Changes to a minibinder against a DUF4375 domain-containing protein from Aquimarina

Target sequence: MSISDLDQKWFDFTGQYVDKLNQNNGDWSQLTKEEQELAALWRLEMDVHNGGFLQFFTNWGIDCYEHAIRCLKKIGAKKSLDIIRSSFTVIDKYKEDKRLKAYFDLYKLISEDDHTQLDLLDNQYWELPDNIQELTFRVYQVR

Starting binder sequence: MSEAAKELIAEVEKAKRDFRRELRRLSGVTDKEIQRKALEPFLERIEEIGERIDEIDPPKELVLKFEKLFLFINYVLRRLE

The predicted pose of the binder on its target:
């Protein structure tokens, strides 16, 4: 299978909101609700396909996760939403650990069993259970 | 900014243009191995640029442009596995 023209257009469309977030020093409050959703969706797709849910959470934390699940729900990506919510329940076990000073500490704190569970969820996500790119364009309009 | 940083920004931008041109050339190709062989050199190329970025104190612009391209190349190659 070839990379479709849709994937390139999707990358460019969502990526402009990541650019806006970066221009605002990572301050999500400078983006509109829809801009937050699209920036977070870009981060989710790029980080999970690169290094899985652990990479996504360690790099971007709970704020990005909340925007991403709002987006997945809005576009109807139900299977993907279920998978990321399962990954969050694994990560959320560590929220009260005093050794967790920053999300990056999760790499050192995650138990071997939890790491294995996250790997299984990564593989489910990589099976592409929803056509996120198509669903994105069905819901979000060019302005 | 330094001349080294300007050169690296230009190399990231050229790698981006070359990568997108190659993706367009492959749009009708369904064989994953043919696609992977054509695109894998871009991963090596962006990794080499990354090593050179690590040798300097890179400006924010260079870091952001590099990150976006690096992640996109990896995304595409993952989908060809």

Every structure and every effect on binding described here was computed rather than measured.

Step 1. E81R reversed the charge of the binder's last residue, which had no lasting contact with the target. The change was predicted to be neutral, and the starting design remained the incumbent. R81 found no steady partner either, which probably explained the indifference, although some contacts shifted elsewhere.

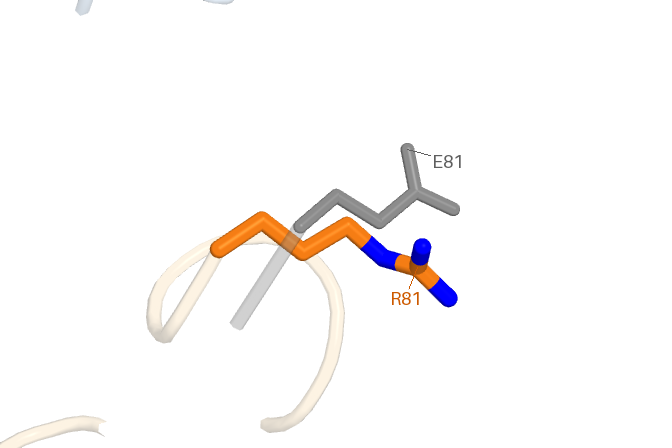
E81R, with no target residue near enough to draw; close-ups show old side chains in gray, new ones in orange and target residues in blue. Only one of the repeated predictions is pictured each time, with dashes for its possible hydrogen bonds; the text goes by what most predictions agree on, which may be fewer bonds.

Step 2. L71I altered a helix 3 leucine that lay against the target's W42, M46 and N50. In silico this looked like a severe downgrade, and it was discarded. No reliable binding pose emerged. Isoleucine branches closer to the backbone than leucine and may have fitted poorly in this particular design.

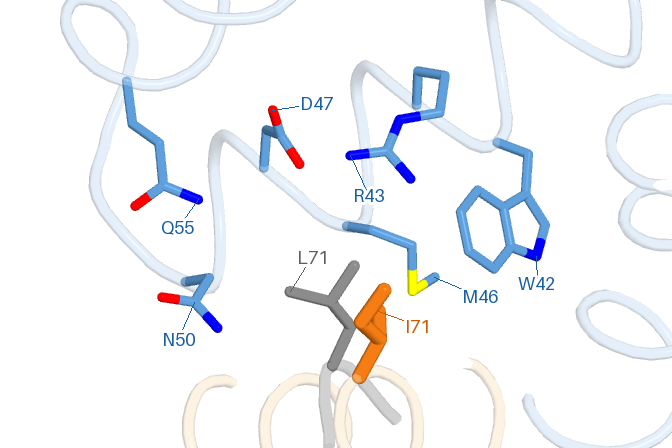
L71I beside the target's W42, M46 and N50.

Step 3. L71Y put an aromatic ring in place of the same leucine. The variant's modelled interaction roughly matched that of the incumbent, which was retained. Y71 touched the same target residues, W42, M46 and N50, suggesting that this largely hydrophobic patch had room for a ring but offered little reward for it.

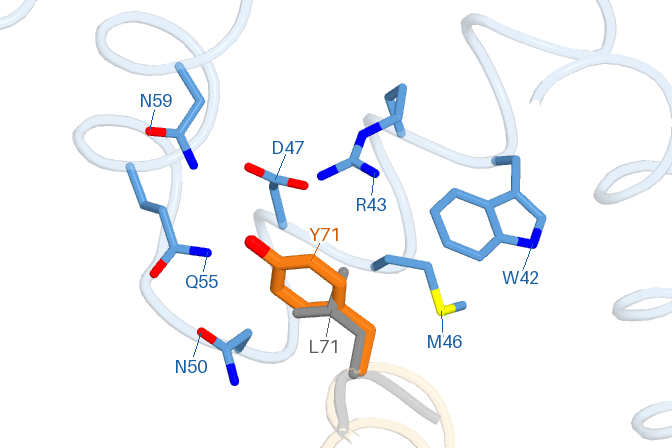
L71Y beside the target's W42, M46 and N50.

Step 4. S27E+L71I+E81R combined the isoleucine and the terminal arginine with a change at S27, a loop residue whose backbone hydrogen-bonded to the target's S2. The modelled complex seemed far more tightly bound, and this design became the incumbent. I71 now nestled among the target's F11, W42 and M46, while R81 lay against W126 and hydrogen-bonded to the backbone of H49. E27 only grazed the target's N-terminus, and the binder's R20 and E67 lost their salt bridges to the target's D12 and R43. Neither L71I nor E81R had helped alone, so the gain probably depended on context, perhaps a small reseating of helix 3; no single change could be credited.

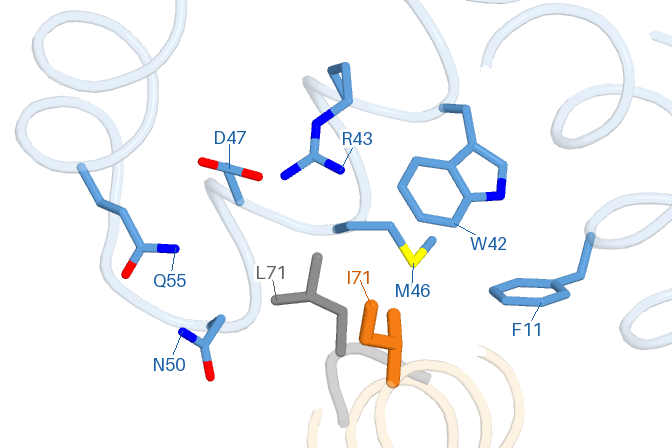
L71I among the target's F11, W42, M46 and N50.

Step 5. Y75F removed the hydroxyl from a helix 3 tyrosine that sat among the target's W10, E45, M46 and H49 and hydrogen-bonded to E45 and Q133. Binding was expected to fall sharply, and the change was dropped. The variant could not be placed on the target with confidence. Since the ring remained, the hydroxyl's hydrogen bonds were probably important for anchoring the helix.

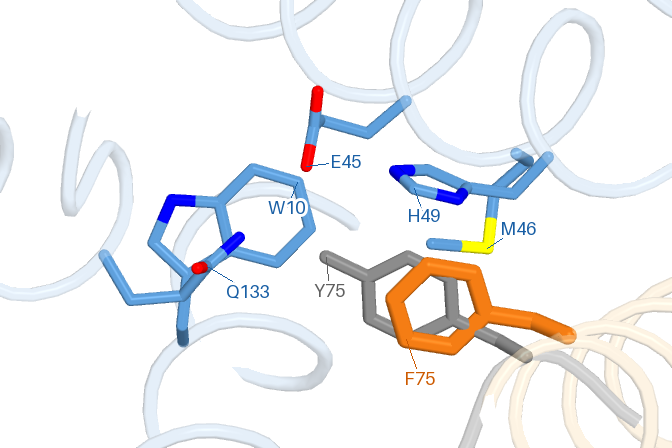
Y75F with the target's W10, E45, H49 and Q133.

Step 6. R20K+L23V+Y75L changed that tyrosine along with two helix 1 residues. R20 had paired with the target's D5 and touched Q8, and L23 had rested on I3. The set was predicted to compromise binding badly and was rejected. No dependable pose was found. Losing both ring and hydroxyl at position 75 was a plausible cause, though the helix 1 changes may have contributed.

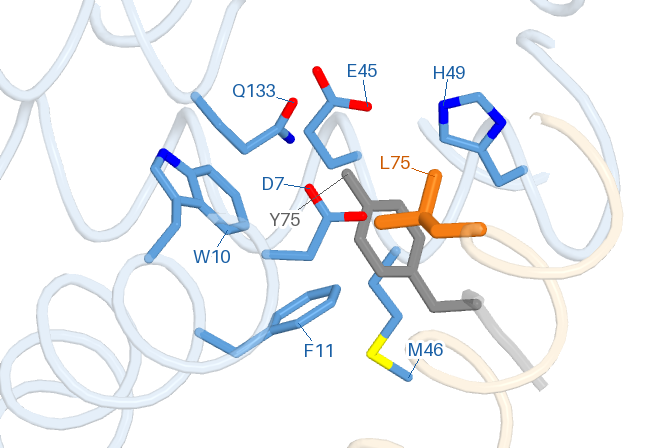
Y75L with the target's W10, E45, M46 and Q133.

Step 7. K68H+L80V altered two helix 3 residues: K68 formed a salt bridge with the target's D19, and L80 touched I3. Computationally the pair looked like a major downgrade, and the incumbent stood. The binding pose became uncertain. Histidine, shorter and mostly uncharged, would be a poor partner for D19, and valine might fall short of I3, but the two effects were not separated.

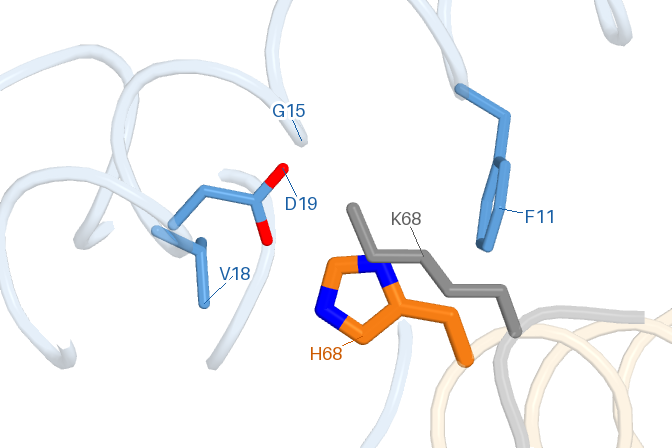
K68H near the target's F11 and D19.

Step 8. L23K+E51K replaced the leucine resting on the target's I3 and a helix 2 glutamate with no steady target contact. The predicted interaction was stronger than the incumbent's, and both changes were carried forward. K23 formed a salt bridge with the target's D7 and a hydrogen bond to the backbone of S4, while the binder's V29 and Q35 lost their hydrogen bonds to the target's N-terminus. K51 stayed clear of the interface. K23 was thus the likelier contributor, although added positive charge at either position might suit this acidic target.

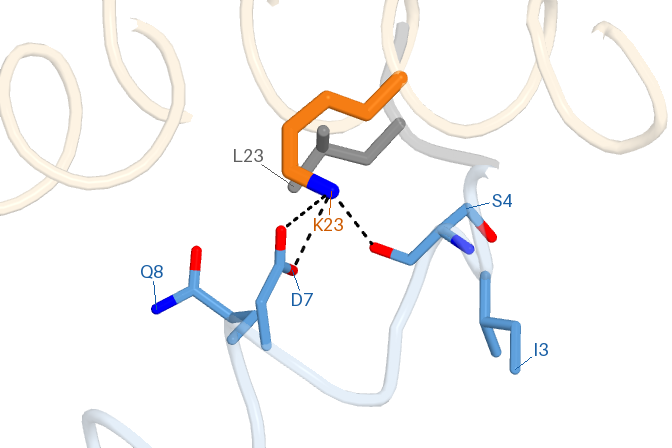
L23K beside the target's I3, S4 and D7.

Step 9. G28A+R79E+R81Q changed a loop glycine without steady target contact and two arginines. R79, in helix 3, paired with the target's E45 and touched H49 and L128; R81 engaged W126 and the H49 backbone. The complex was predicted to be far more loosely bound, and the set was abandoned. No credible pose remained. A glutamate facing E45 would probably be repelled, though the other changes could have added to the damage.

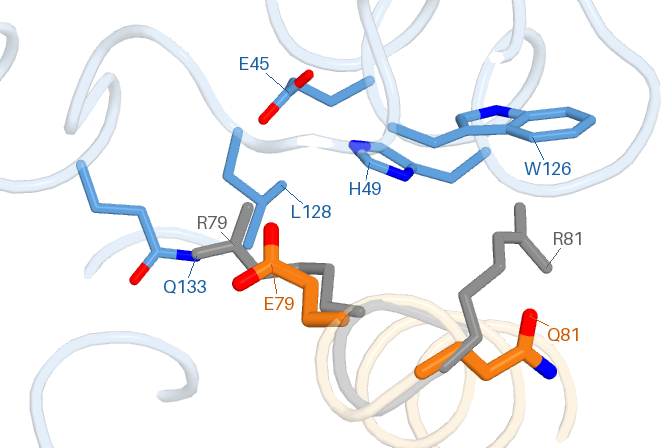
R79E+R81Q laid onto the earlier design's pose, near the target's E45, H49 and W126.

Step 10. K23N exchanged the lysine bonded to the target's D7 and S4 for a shorter, neutral amide. Binding was expected to drop steeply, so the lysine was kept. N23 touched S4 and hydrogen-bonded to Q8 but had no link to D7. The binder's I71 also lost the target's F11 and W42, and Y75 lost W10, suggesting that K23 helped hold helix 3 in position.

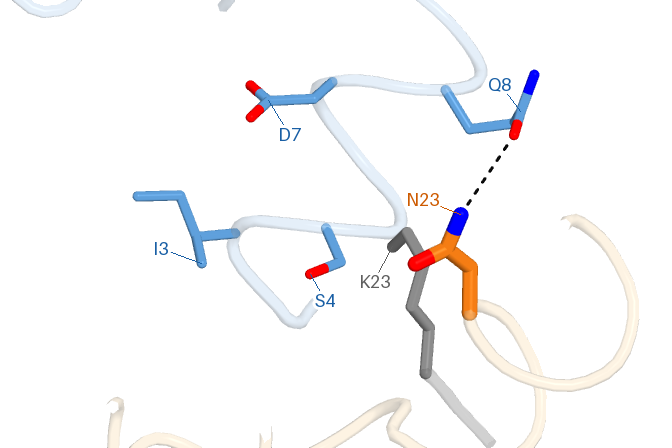
K23N beside the target's S4, D7 and Q8.

Step 11. R24K replaced a helix 1 arginine that formed a salt bridge with the target's D5. The change appeared to boost predicted binding, and the variant became the incumbent. K24 merely brushed the target's S4. The contacts did not explain the gain, but they implied that this bridge to D5 was dispensable.

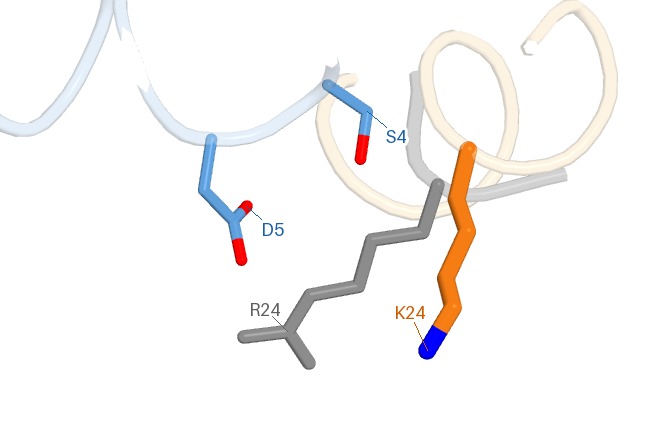
R24K near the target's S4 and D5.

Step 12. R79K made the same substitution at the arginine that paired with the target's E45 and touched H49 and L128. In silico it looked like a downgrade, and it was not adopted. K79 still touched H49 and L128, but its salt bridge went to D7 instead. Charge alone was apparently insufficient; arginine's longer reach and broad guanidinium group may have served E45 better.

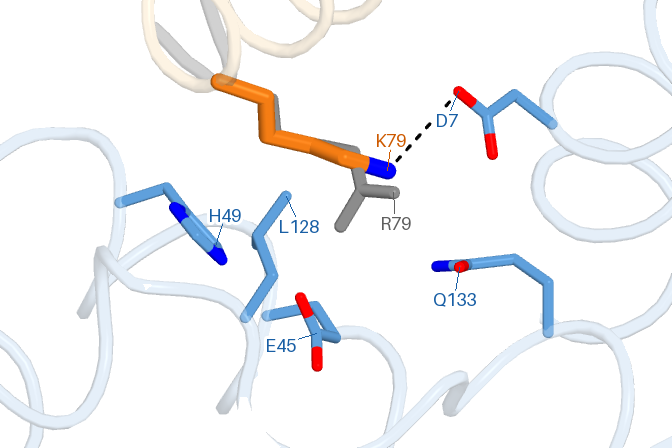
R79K among the target's D7, E45, H49 and L128.

Step 13. R20G+K68M+F72L changed R20, by then only skimming the target's D5 and Q8; K68, the partner of D19; and F72, a helix 3 residue lying across D7, Q8 and F11. The modelled interaction was much weaker than that of the incumbent, which stayed. The pose shifted: G20 had no steady contact, M68 met F11 instead of D19, and L72 kept only Q8 and F11. The binder's K23 also lost D7, and N74 lost N50. Lost charge pairing, a smaller side chain at 72 and a helix-weakening glycine could all have contributed.

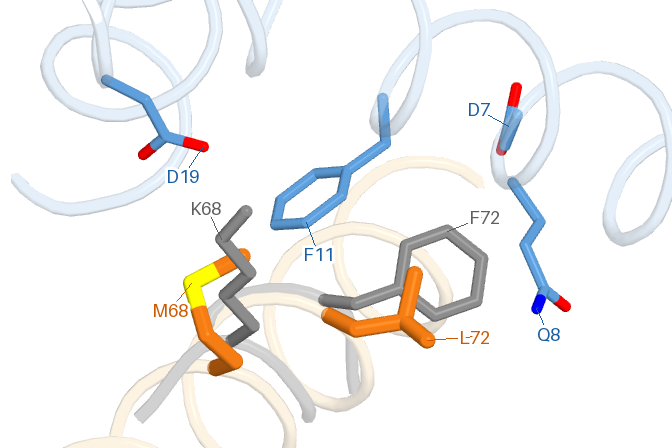
K68M+F72L near the target's D7, Q8, F11 and D19.

Step 14. N74Q+R81F lengthened a helix 3 asparagine hydrogen-bonded to the target's N50 and replaced the arginine at W126 and the H49 backbone. The predicted complex seemed much looser, and neither change was kept. Q74 preserved the bond to N50, but F81 had no steady contact, and the binder's Y75 and R79 lost their polar links to the target's E45. Phenylalanine's side chain cannot donate a hydrogen bond, making R81F the likelier, though unproven, cause.

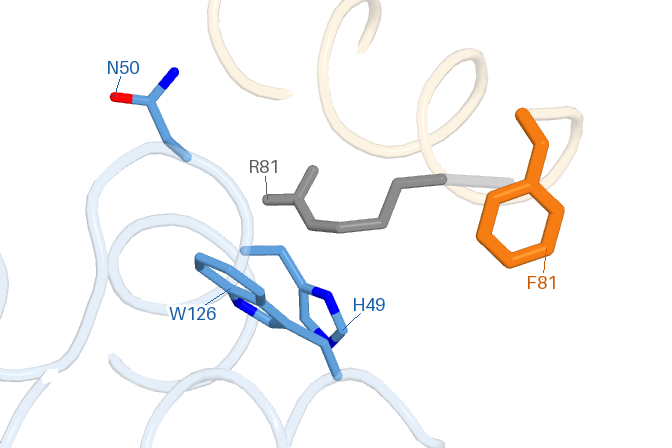
R81F near the target's H49, N50 and W126.

Step 15. R79D placed a short acidic side chain where arginine had met the target's E45, H49 and L128. Binding was expected to fall heavily, and the change was rejected. No trustworthy pose was obtained. Made alone, this reversal supported the inference that position 79 needed a long, positive side chain near the target's E45 and D7.

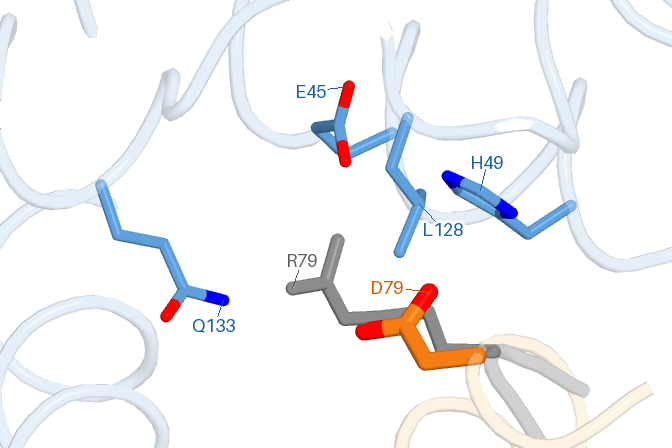
R79D laid onto the earlier design's pose, near the target's E45, H49 and L128.

Step 16. K23R+F72Y enlarged the lysine bonded to the target's S4 and D7 and added a hydroxyl to the ring covering D7, Q8 and F11. The pair was predicted to impair binding severely and was discarded. R23 retained the D7 salt bridge but lost the S4 backbone bond, while Y72 kept the ring's contacts and hydrogen-bonded to the Q8 backbone. The binder's R79 left the target's E45 and L128 for D7. The extra bulk may have disturbed the fit, a cost that new polar contacts did not offset.

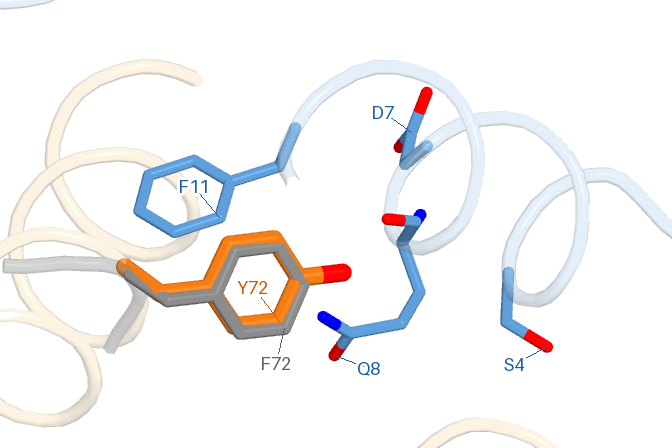
F72Y beside the target's D7, Q8 and F11.

Step 17. K23E+Y75F+V76L reversed the charge facing the target's D7, removed the hydroxyl bonded to E45 and Q133, and enlarged a helix 3 valine that grazed D7. The computed result was a large downgrade, leaving the incumbent in place. In a shifted pose, E23 hydrogen-bonded to S4 and L76 touched it, while F75 met D7, M46 and H49 but lost W10, E45 and Q133. Removing the polar anchors at 23 and 75 probably accounted for much of the loss, as steps 5 and 10 suggested.

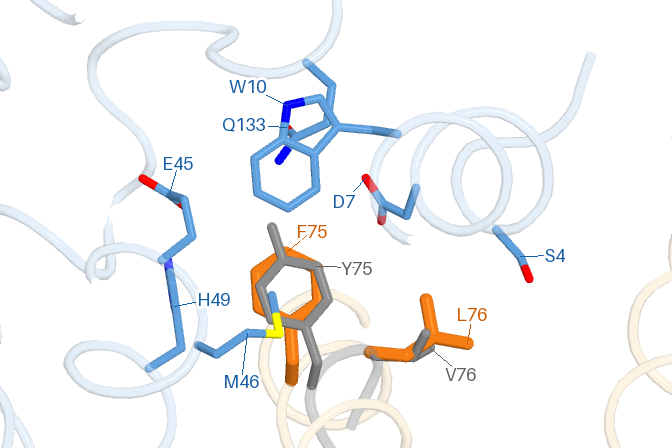
Y75F+V76L near the target's S4, D7, E45 and H49.

Step 18. Y75N+R78S shortened the tyrosine lodged among the target's W10, E45, M46 and H49, and a helix 3 arginine lying along H49 and N50. The predicted interaction was far weaker than the incumbent's, and the pair was dropped. The binder found no well-defined position. Small polar side chains presumably could neither cover this surface nor reach the tyrosine's hydrogen-bond partners.

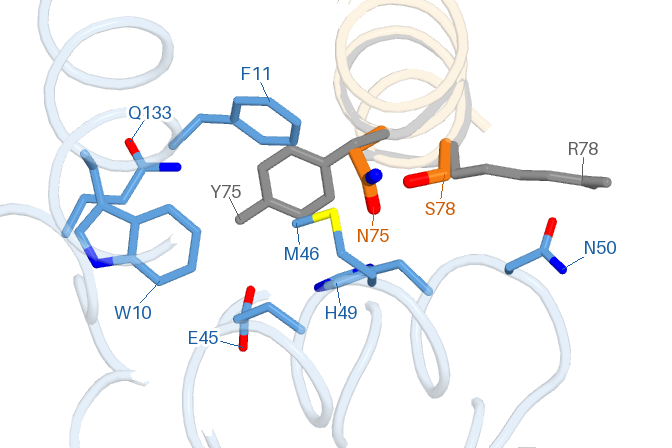
Y75N+R78S laid onto the earlier design's pose, near the target's E45, H49, N50 and Q133.

Step 19. R78Y+R79D replaced the neighbouring arginines, the first lying along the target's H49 and N50 and the second paired with E45. The modelled complex seemed far more loosely bound, and the incumbent was retained. The binder adopted a different pose, in which Y78 touched V18 and W42 and hydrogen-bonded to D19 and N22, while D79 had no steady partner. R79D had been disruptive alone, so it probably sufficed to dislodge the binder.

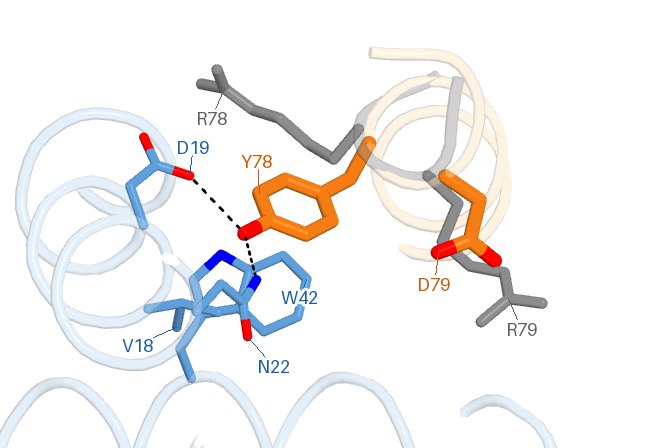
R78Y+R79D with the old binder laid onto the new pose, near the target's V18, D19, N22 and W42.

The best design overall came from step 11 and carried L23K+R24K+S27E+E51K+L71I+E81R. It was predicted to bind far better than the starting design, with a confidently modelled interface.

Final binder sequence: MSEAAKELIAEVEKAKRDFRREKKRLEGVTDKEIQRKALEPFLERIEEIGKRIDEIDPPKELVLKFEKLFIFINYVLRRLR

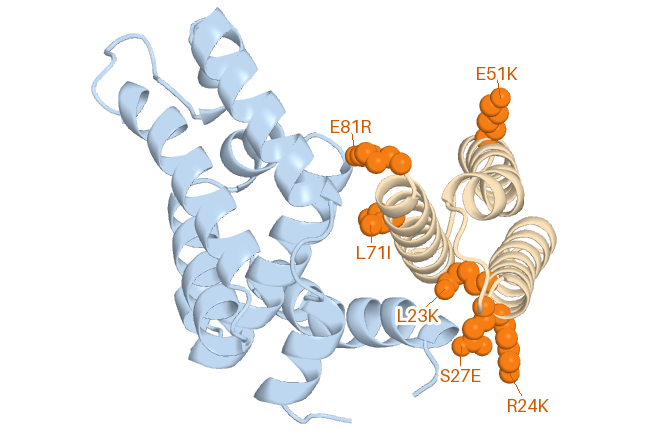
The final complex, with the target in pale blue, the binder in pale orange and side chains differing from the start as orange spheres.

The predictions favored a binder whose helix 3 supplied a hydrophobic centre flanked by positive charges. At the centre, I71 met the target's F11, W42 and M46, though isoleucine helped only as part of a combination, and F72 covered D7, Q8 and F11. Position 75 called for tyrosine, with its ring against the target's W10, M46 and H49 and its hydroxyl bonded to E45 and Q133. Around these, single changes supported lysine at 23, facing the target's D7, and arginine at 79, facing E45. Lysine was also preferred to arginine at 24, for unclear reasons. Less direct evidence, from combined changes, supported K68 for the target's D19, N74 for N50, R78 for H49 and N50, and R81 for W126 and the H49 backbone.

The predictions disfavored acidic or short side chains at 23 and 79, loss of the hydroxyl at 75, and designs that gave up these anchors for new contacts elsewhere. Even conservative substitutions needed to be judged within the design that carried them.